# Substitutions in a minibinder against a bacterial ATPase

Let us begin with a phenylalanine in a loop of our target, an ATPase from the Terrabacteria group. Side chains from two helices of a 69-residue minibinder gathered around this one ring. Every structure and outcome here came from computational prediction, without any measurement of real binding.

Target sequence: MKVDVTSEILIARRRAEVFGYACDPDNAKAWYANITAAQWKTPKPLTVGSQCAFTARFLGRTLSYTYEVVDLRPGTRFVMRTAEGPFPMETTYVWEDGPNGTTKMILRNRGEPSGFSGLAAPVLAKAIKRANGKDLARLKAVLELAT

Starting binder: MTEEEKDKELSEELKELYEKELEIYREREKKKGNDNFTEEDKQKFKEMFLMMLIFFGRGPSSNVKFLEE

Folding the sequences together gives this model.
């Protein structure tokens, strides 16, 4: 089964600032509500081939996955894919200039979970889009409160 | 519709989906010869369902609190 969800938001900050904050795994816990840790598995600085293990805590359970950076275009595009996880997954950030010095950030999450019927896709996509919208709203709030 | 009402509606949809997909998973395991569907099998499916939502959404979701049972 394929899931492919895209969400977007306007952030009242310059593109380079949004990019630098959002692509840094060390900041993930500040805007993804259930991520409690991000541990680098490769040396800094961030580059294509970097890997980071994310730990999430949800309903009393600890869940982990490892992402690998597969594309990094400063200020415009950032792509991560599963290196270790329950199924193939990919997260894409795209940044574009918006009006009056704002940034349009586009978040795309896609994957091919197994063990689910094709009838599950619309409901799962709805849930993922709502969660991603809340994540983007938190990112916006964090960035816009920063001086 | 309020944000609280949207989350409640989604929670009901997800609960219905979870129950349907669990039954489909059970039938697939039966066809593979696993006629004794255990609590461990159910827990494995539950974890897979949660990882799907958490991984893609990465935020807490009251929409799946029904899984706390």

That phenylalanine was the target's Phe116. The binder's first helix ran from beside it along a target helix bearing Ala127 and Arg130. Its second helix covered a largely hydrophobic surface reaching to the target's Phe58, followed by a loop beside the target's Asn34 and a short third helix. Throughout, substituted residues are the binder's, and their contact partners are the target's.

1. We start with I24N+M48F. Ile24 in helix 1 only grazed Ser117, while Met48 in helix 2 rested against Phe116. Our model suggested that the pair did not appreciably affect recognition of the target. The new ring reached Gly115 as well, but the binder's Phe45 lost Phe116, perhaps an even trade. The starting design stayed.

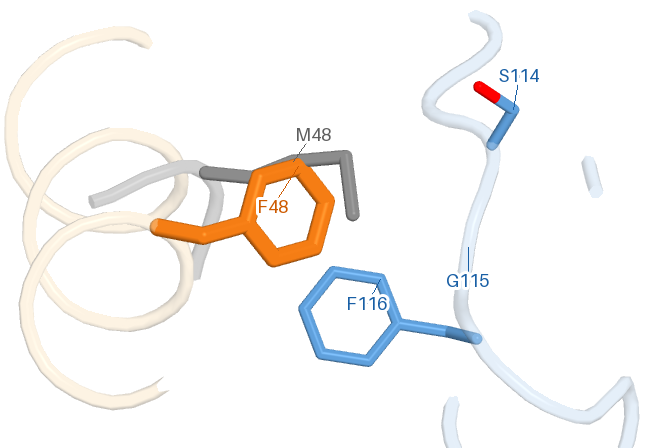
M48F beside target Ser114, Gly115 and Phe116, with the old side chain gray, the new one orange and target residues blue. Throughout, dashed lines are the polar contacts of just the one model drawn; the text goes by what most predictions agree on, which may be fewer bonds.

2. M51R replaced a helix 2 methionine that lay against Leu63 and Pro86. Predicted affinity improved, and this became the best design so far. The arginine hardly touched either residue, although binder Leu50 and Phe55 gained contacts with target Arg61 and Leu63, respectively. Possibly this position suited a polar side chain that left the packing to its neighbors.

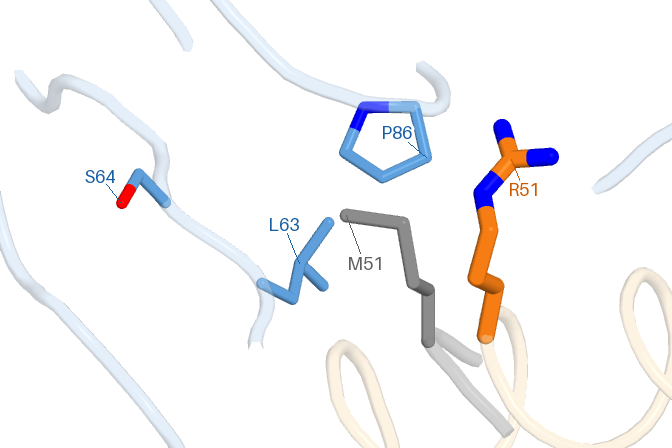
M51R with target Leu63, Ser64 and Pro86.

3. Next came L50I+F55V+G59I. In helix 2, Leu50 touched Phe58 and Arg61, and Phe55 sat among Leu63, Tyr65, Pro86, Phe87 and Met89; Gly59 in the loop made little contact. The computed effect on affinity was beneficial, and all three were kept. Ile50 met Phe58 and Leu59, Val55 made only faint contacts, and Ile59 reached Ala127 and formed a backbone hydrogen bond with Asn34. A better anchored loop may have helped, though the three effects could not be separated.

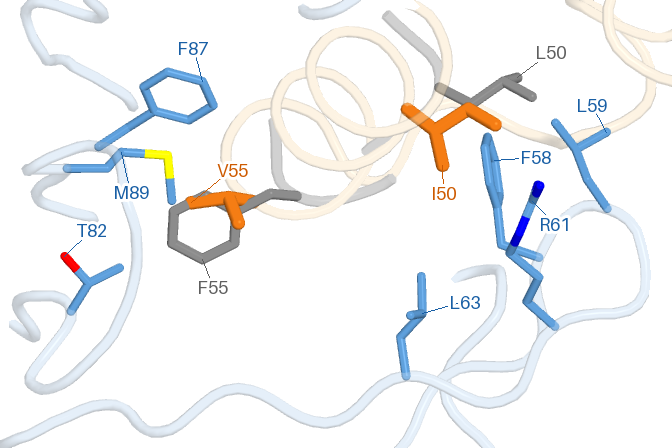
F55V and L50I among target residues including Phe58, Leu63, Phe87 and Met89.

4. I50Q put an amide where isoleucine had touched Phe58 and Leu59. Against the best design so far, modelled binding was about equivalent, so Ile50 stayed. Glutamine held on to Phe58 and hydrogen-bonded to Arg61, which may have made up for the lost Leu59 contact.

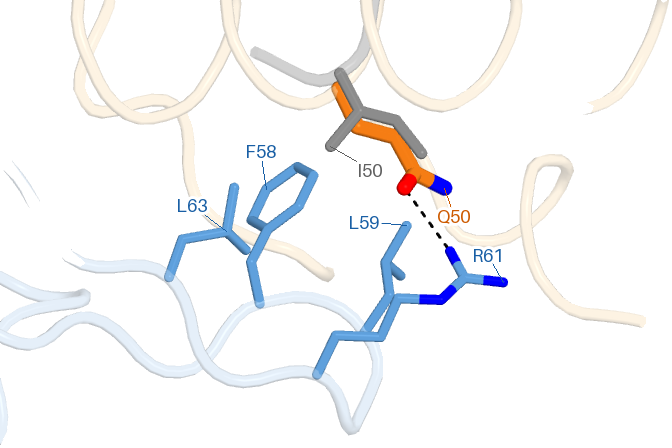
I50Q with target Phe58, Leu59, Arg61 and Leu63.

5. L53V+I54D changed two helix 2 residues that leaned on the target's Phe58, with Ile54 also touching Leu63. The short version was that binding was predicted to be better, and both were carried forward. Those contacts survived, and Asp54 added a hydrogen bond to Asn34. A carboxylate is a good partner for an asparagine amide, so that bond is a plausible reason, although Val53 may have contributed.

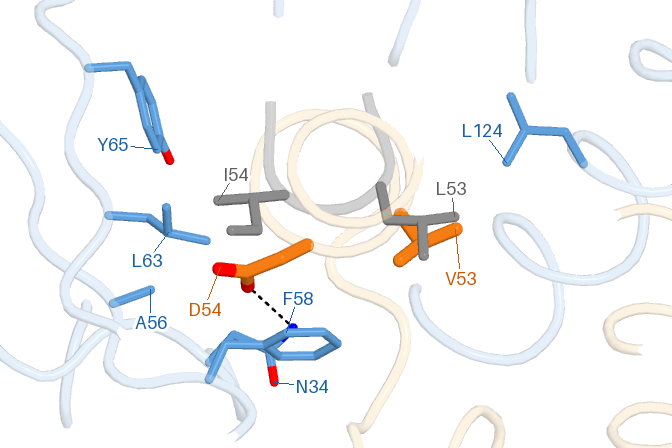
I54D and L53V with target residues including Asn34, Phe58 and Leu63.

6. Now to the start of helix 1, where E3Y replaced a glutamate that formed a salt bridge and a backbone hydrogen bond with Arg130. Compared with the best design so far, this binder showed a loss of predicted affinity and was set aside. Tyrosine lay against Arg130 but made neither bond, suggesting that charge pairing mattered more here than a broad ring.

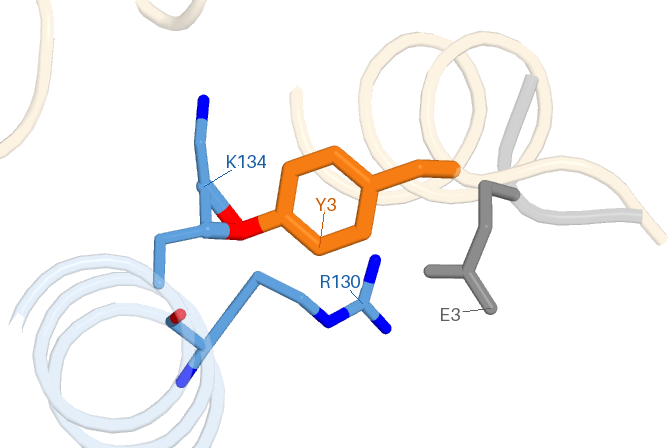
E3Y beside target Arg130 and Lys134.

7. F49V+M52V shortened two helix 2 residues around Phe116; Met52 also touched Pro113 and Leu124. The model suggested that recognition was essentially unaffected, and neither was kept. Both valines still reached Phe116, and Val52 exchanged Leu124 for Phe87, so smaller hydrophobic groups apparently sufficed.

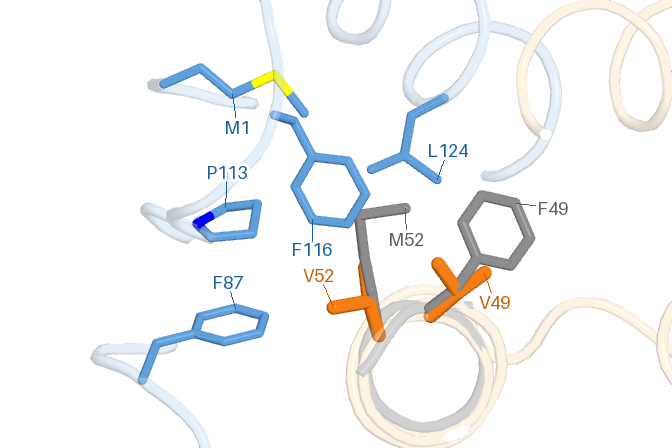
M52V and F49V with target residues including Phe87, Pro113, Phe116 and Leu124.

8. E9Q+L14K altered helix 1, where Glu9 brushed Lys126 and Leu14 rested on Ala127. Expected affinity was severely compromised, and the pair was dropped. The binder could not be placed with confidence, leaving no new contacts to read. One possible cause was putting a charged lysine against a nonpolar stretch of an already positive target helix.

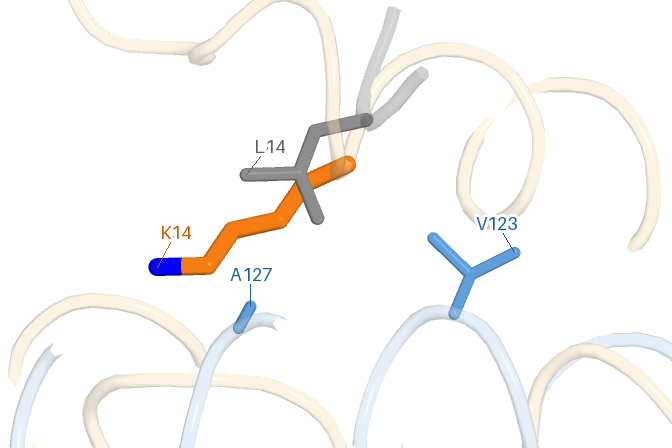
L14K near target Val123 and Ala127, with the variant laid onto the earlier design's pose.

9. I50Y+I59W introduced two aromatic rings. Ile50 had touched Phe58, Leu59 and Arg61, while Ile59 had engaged Asn34 and Ala127. The predicted effect on affinity was strongly detrimental, so both isoleucines stayed. The rings kept the same partners, though the binder's Leu14 lost Ala127. Crowding was conceivable, but the contacts did not explain so large a drop.

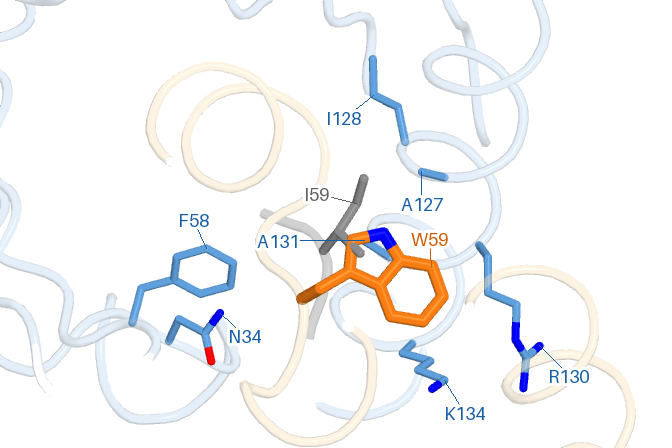
I59W among target residues including Asn34, Ala127 and Ala131.

10. R28V+F49V+I50V placed three valines. Arg28 in helix 1 had hydrogen-bonded to the Gly115 backbone, Phe49 had touched Phe116, and Ile50 had met Phe58, Leu59 and Arg61. Against the best design so far, computed binding was weaker, and none was retained. Val28 made no lasting contact, Val49 kept Phe116, and Val50 lost Arg61. The binder's Asp54 also lost its bond to Asn34, so missing hydrogen bonds may have been the cost.

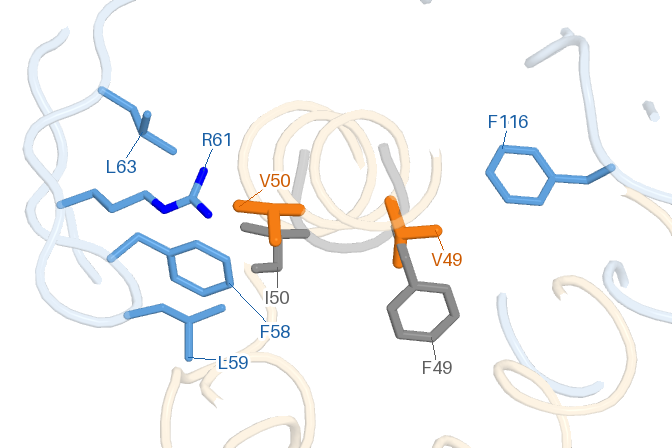
I50V and F49V with target residues including Phe58, Leu59, Arg61 and Phe116.

11. Consider L14W+E21M+R51F. Leu14 touched Ala127 and Arg51 touched Pro86, while Glu21 in helix 1 lay against Phe116 and Ala120 and hydrogen-bonded to both the side chain and backbone of Ser117. In short, much worse binding was expected, and the variant was discarded. Both aromatics gained contacts, but Met21 kept only Phe116, and the binder's Glu3 lost its bonds to Arg130. Extra packing apparently could not replace those polar links.

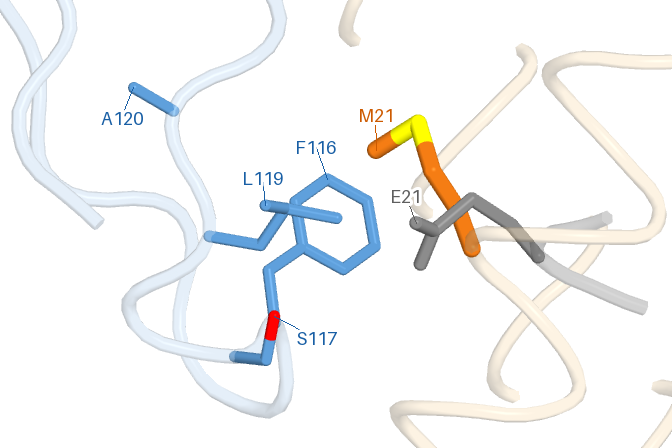
E21M with target Phe116, Ser117, Leu119 and Ala120.

12. D7W+E21L+K46Y replaced three charged residues. Asp7 paired with Arg130 and Lys134, Glu21 held Ser117, and Lys46 in helix 2 sat near the similarly charged Arg61. Relative to the best design so far, this binder showed a large loss of modelled affinity and went no further. No reliable placement emerged. Removing two acidic anchors from helix 1 probably outweighed any relief of repulsion.

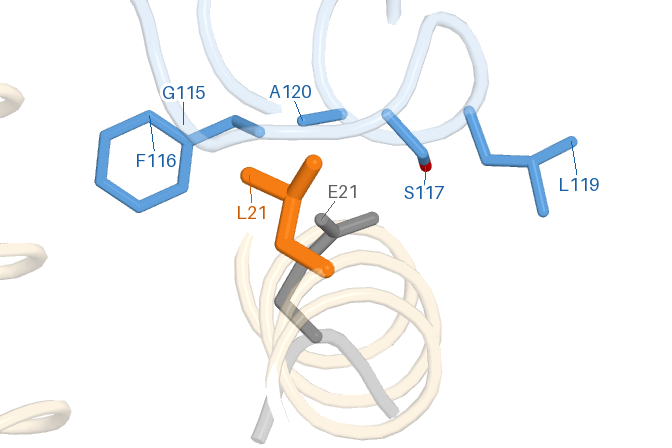
E21L near target Phe116, Ser117 and Ala120, with the variant laid onto the earlier design's pose.

13. F49L+L67I changed Phe49, against the target's Phe116, and Leu67 in helix 3, against the target's Leu59. Our model suggested that the pair greatly hindered recognition, and it was rejected. Both replacements kept their partners, although binder Phe45 and Val53 lost Phe116 and Phe58, respectively. Since valine had been tolerated at position 49 in variant 7, losing the ring was no sufficient explanation, and the cause remained unclear.

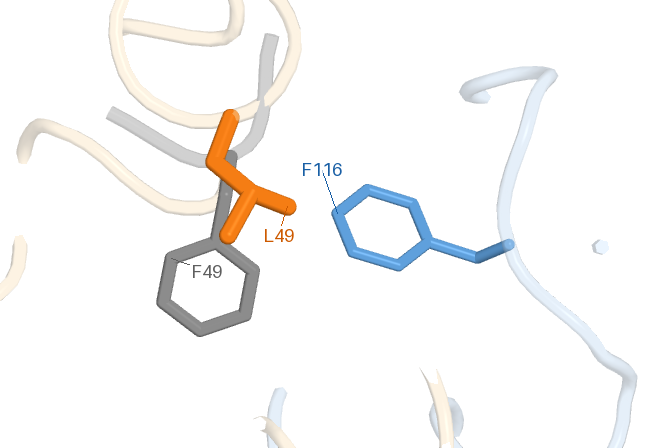
F49L beside target Phe116.

14. In K6R+R51E+D54E, the original Lys6 lay against Arg130, Arg51 touched Pro86, and Asp54 bonded to Asn34 beside Phe58 and Leu63. Predicted affinity was practically unaltered, and the best design so far stood. Arg6 remained near Arg130, Glu51 still touched Pro86, and Glu54 kept the hydrogen bond while reaching Ala56. Unless opposing effects cancelled, position 51 accepted either charge and position 54 either acid.

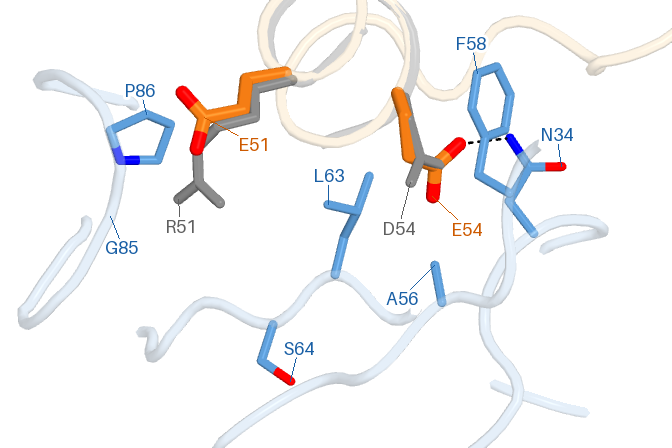
D54E and R51E with target residues including Asn34, Ala56, Phe58 and Pro86.

15. I50R+P60Q replaced the isoleucine against Phe58, Leu59 and Arg61, and a loop proline that scarcely touched the target. The expected effect on affinity was detrimental, so neither was adopted. Gln60 gained a hydrogen bond to Lys134, but Arg50 lost Phe58 and brought its positive charge near Arg61. Repulsion, or a looser loop without proline, could account for this.

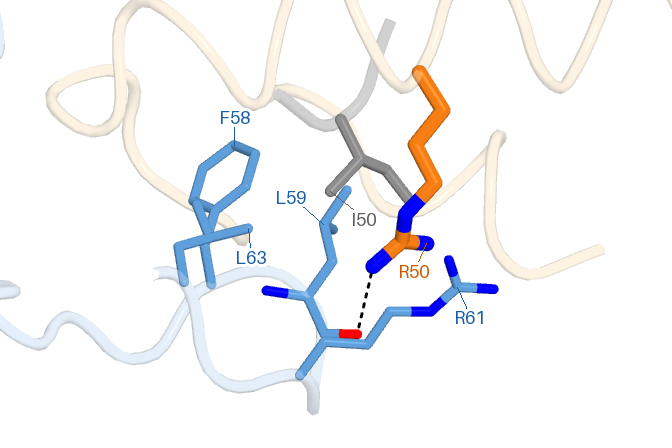
I50R with target Phe58, Leu59, Arg61 and Leu63.

16. E21Q+D54N+E68L neutralized three acids: Glu21 at Ser117, Asp54 at Asn34, and Glu68 in helix 3 against Leu59. Against the best design so far, predicted binding was weaker, and the acids stayed. Gln21 preserved both Ser117 bonds and Leu68 still touched Leu59, but Asn54 no longer bonded to Asn34. That fitted a preference for an acid at position 54, without isolating it.

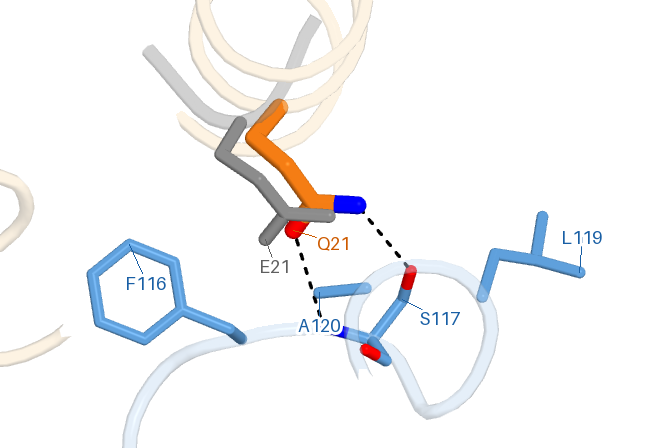
E21Q beside target Phe116, Ser117, Leu119 and Ala120.

17. E9M+E21H+R28M stayed within helix 1, where Glu9 skimmed Lys126, Glu21 held Ser117, and Arg28 bonded to Gly115. Put briefly, the prediction was for much worse binding, and the variant was left behind. His21 kept just one Ser117 bond, neither methionine found a steady partner, and the binder shifted. The lost bonds to the target loop's backbone may have helped to position it.

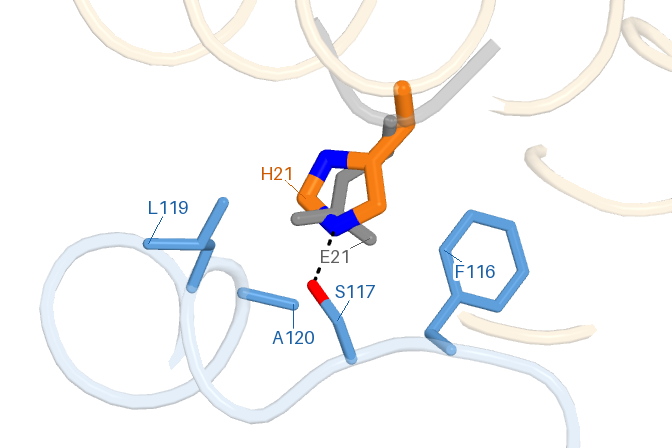
E21H with target Phe116, Ser117, Leu119 and Ala120.

18. E21D+M48H shortened the acid that held Ser117 and replaced the methionine lying on Gly115 and Phe116. Compared with the best design so far, this binder showed a steep loss of computed affinity and was not kept. It moved on the target, and neither new residue made a consistent contact. Charge without reach may have been insufficient at position 21, though the more polar histidine could also have been responsible.

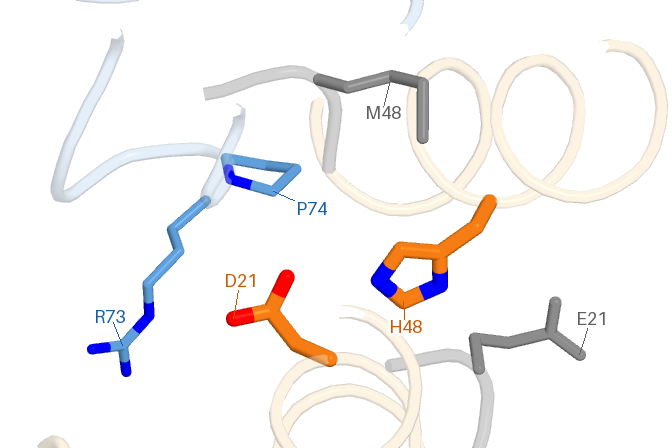
E21D and M48H with target Arg73 and Pro74, with the old binder laid onto the new pose.

19. K6D+R58W changed Lys6, beside Arg130, and the binder's loop residue Arg58, which touched Tyr32 and made a backbone hydrogen bond with Asn34. The model suggested that recognition was severely hindered, and the pair was dropped. Asp6 hardly reached Arg130, while Trp58 kept the old partners and added Ile35 and Tyr65. The binder's Phe56 lost Leu124, but the contacts offered no clear explanation for such a decline.

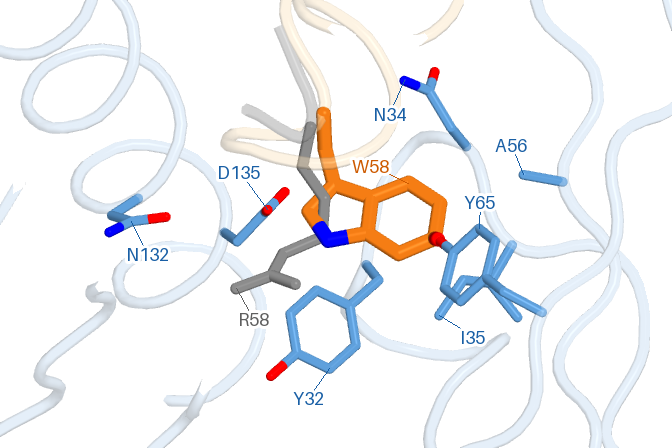
R58W among target residues including Tyr32, Asn34, Ile35, Tyr65 and Asp135.

The best design overall was therefore variant 5, carrying L50I+M51R+L53V+I54D+F55V+G59I, and it was predicted to bind far better than the start.

Final binder: MTEEEKDKELSEELKELYEKELEIYREREKKKGNDNFTEEDKQKFKEMFIRMVDVFGRIPSSNVKFLEE

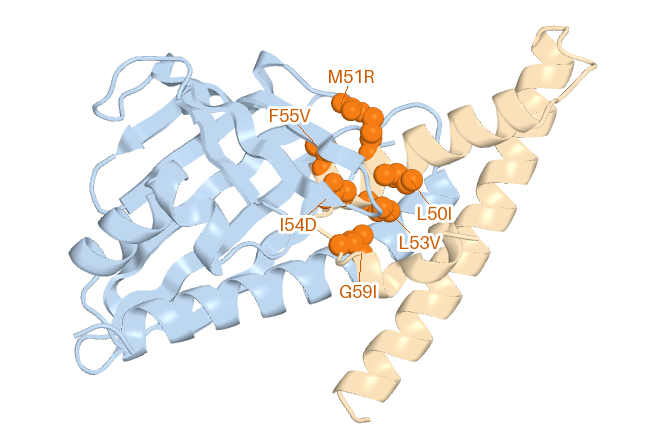
The whole final complex, with the target pale blue, the binder pale orange and side chains that differ from the start as orange spheres.

So what did this target want? Along helix 1, the predictions favored acids at binder positions 3 and 7 facing the target's Arg130 and Lys134, with leucines at 10, 14 and 17 against the same target helix. At the Phe116 loop, they favored the binder's Glu21 and Arg28 for hydrogen bonds, and hydrophobic side chains at 45, 48, 49 and 52. Every variant that replaced Glu21 fared worse, although each carried other substitutions too.

Further along the binder, the preferred design had isoleucine at 50, a charged residue at 51, valines at 53 and 55, and an acid at 54 that joined the Ile59 backbone in engaging the target's Asn34. The binder's Phe56 sat in a broad hydrophobic patch but was never varied.

The predictions argued against giving up those polar anchors and, more tentatively because the substitutions came in combinations, against positive charge at 14 or 50 and tryptophan at 58 or 59. They favored moderately sized side chains and well-placed hydrogen bonds over added bulk.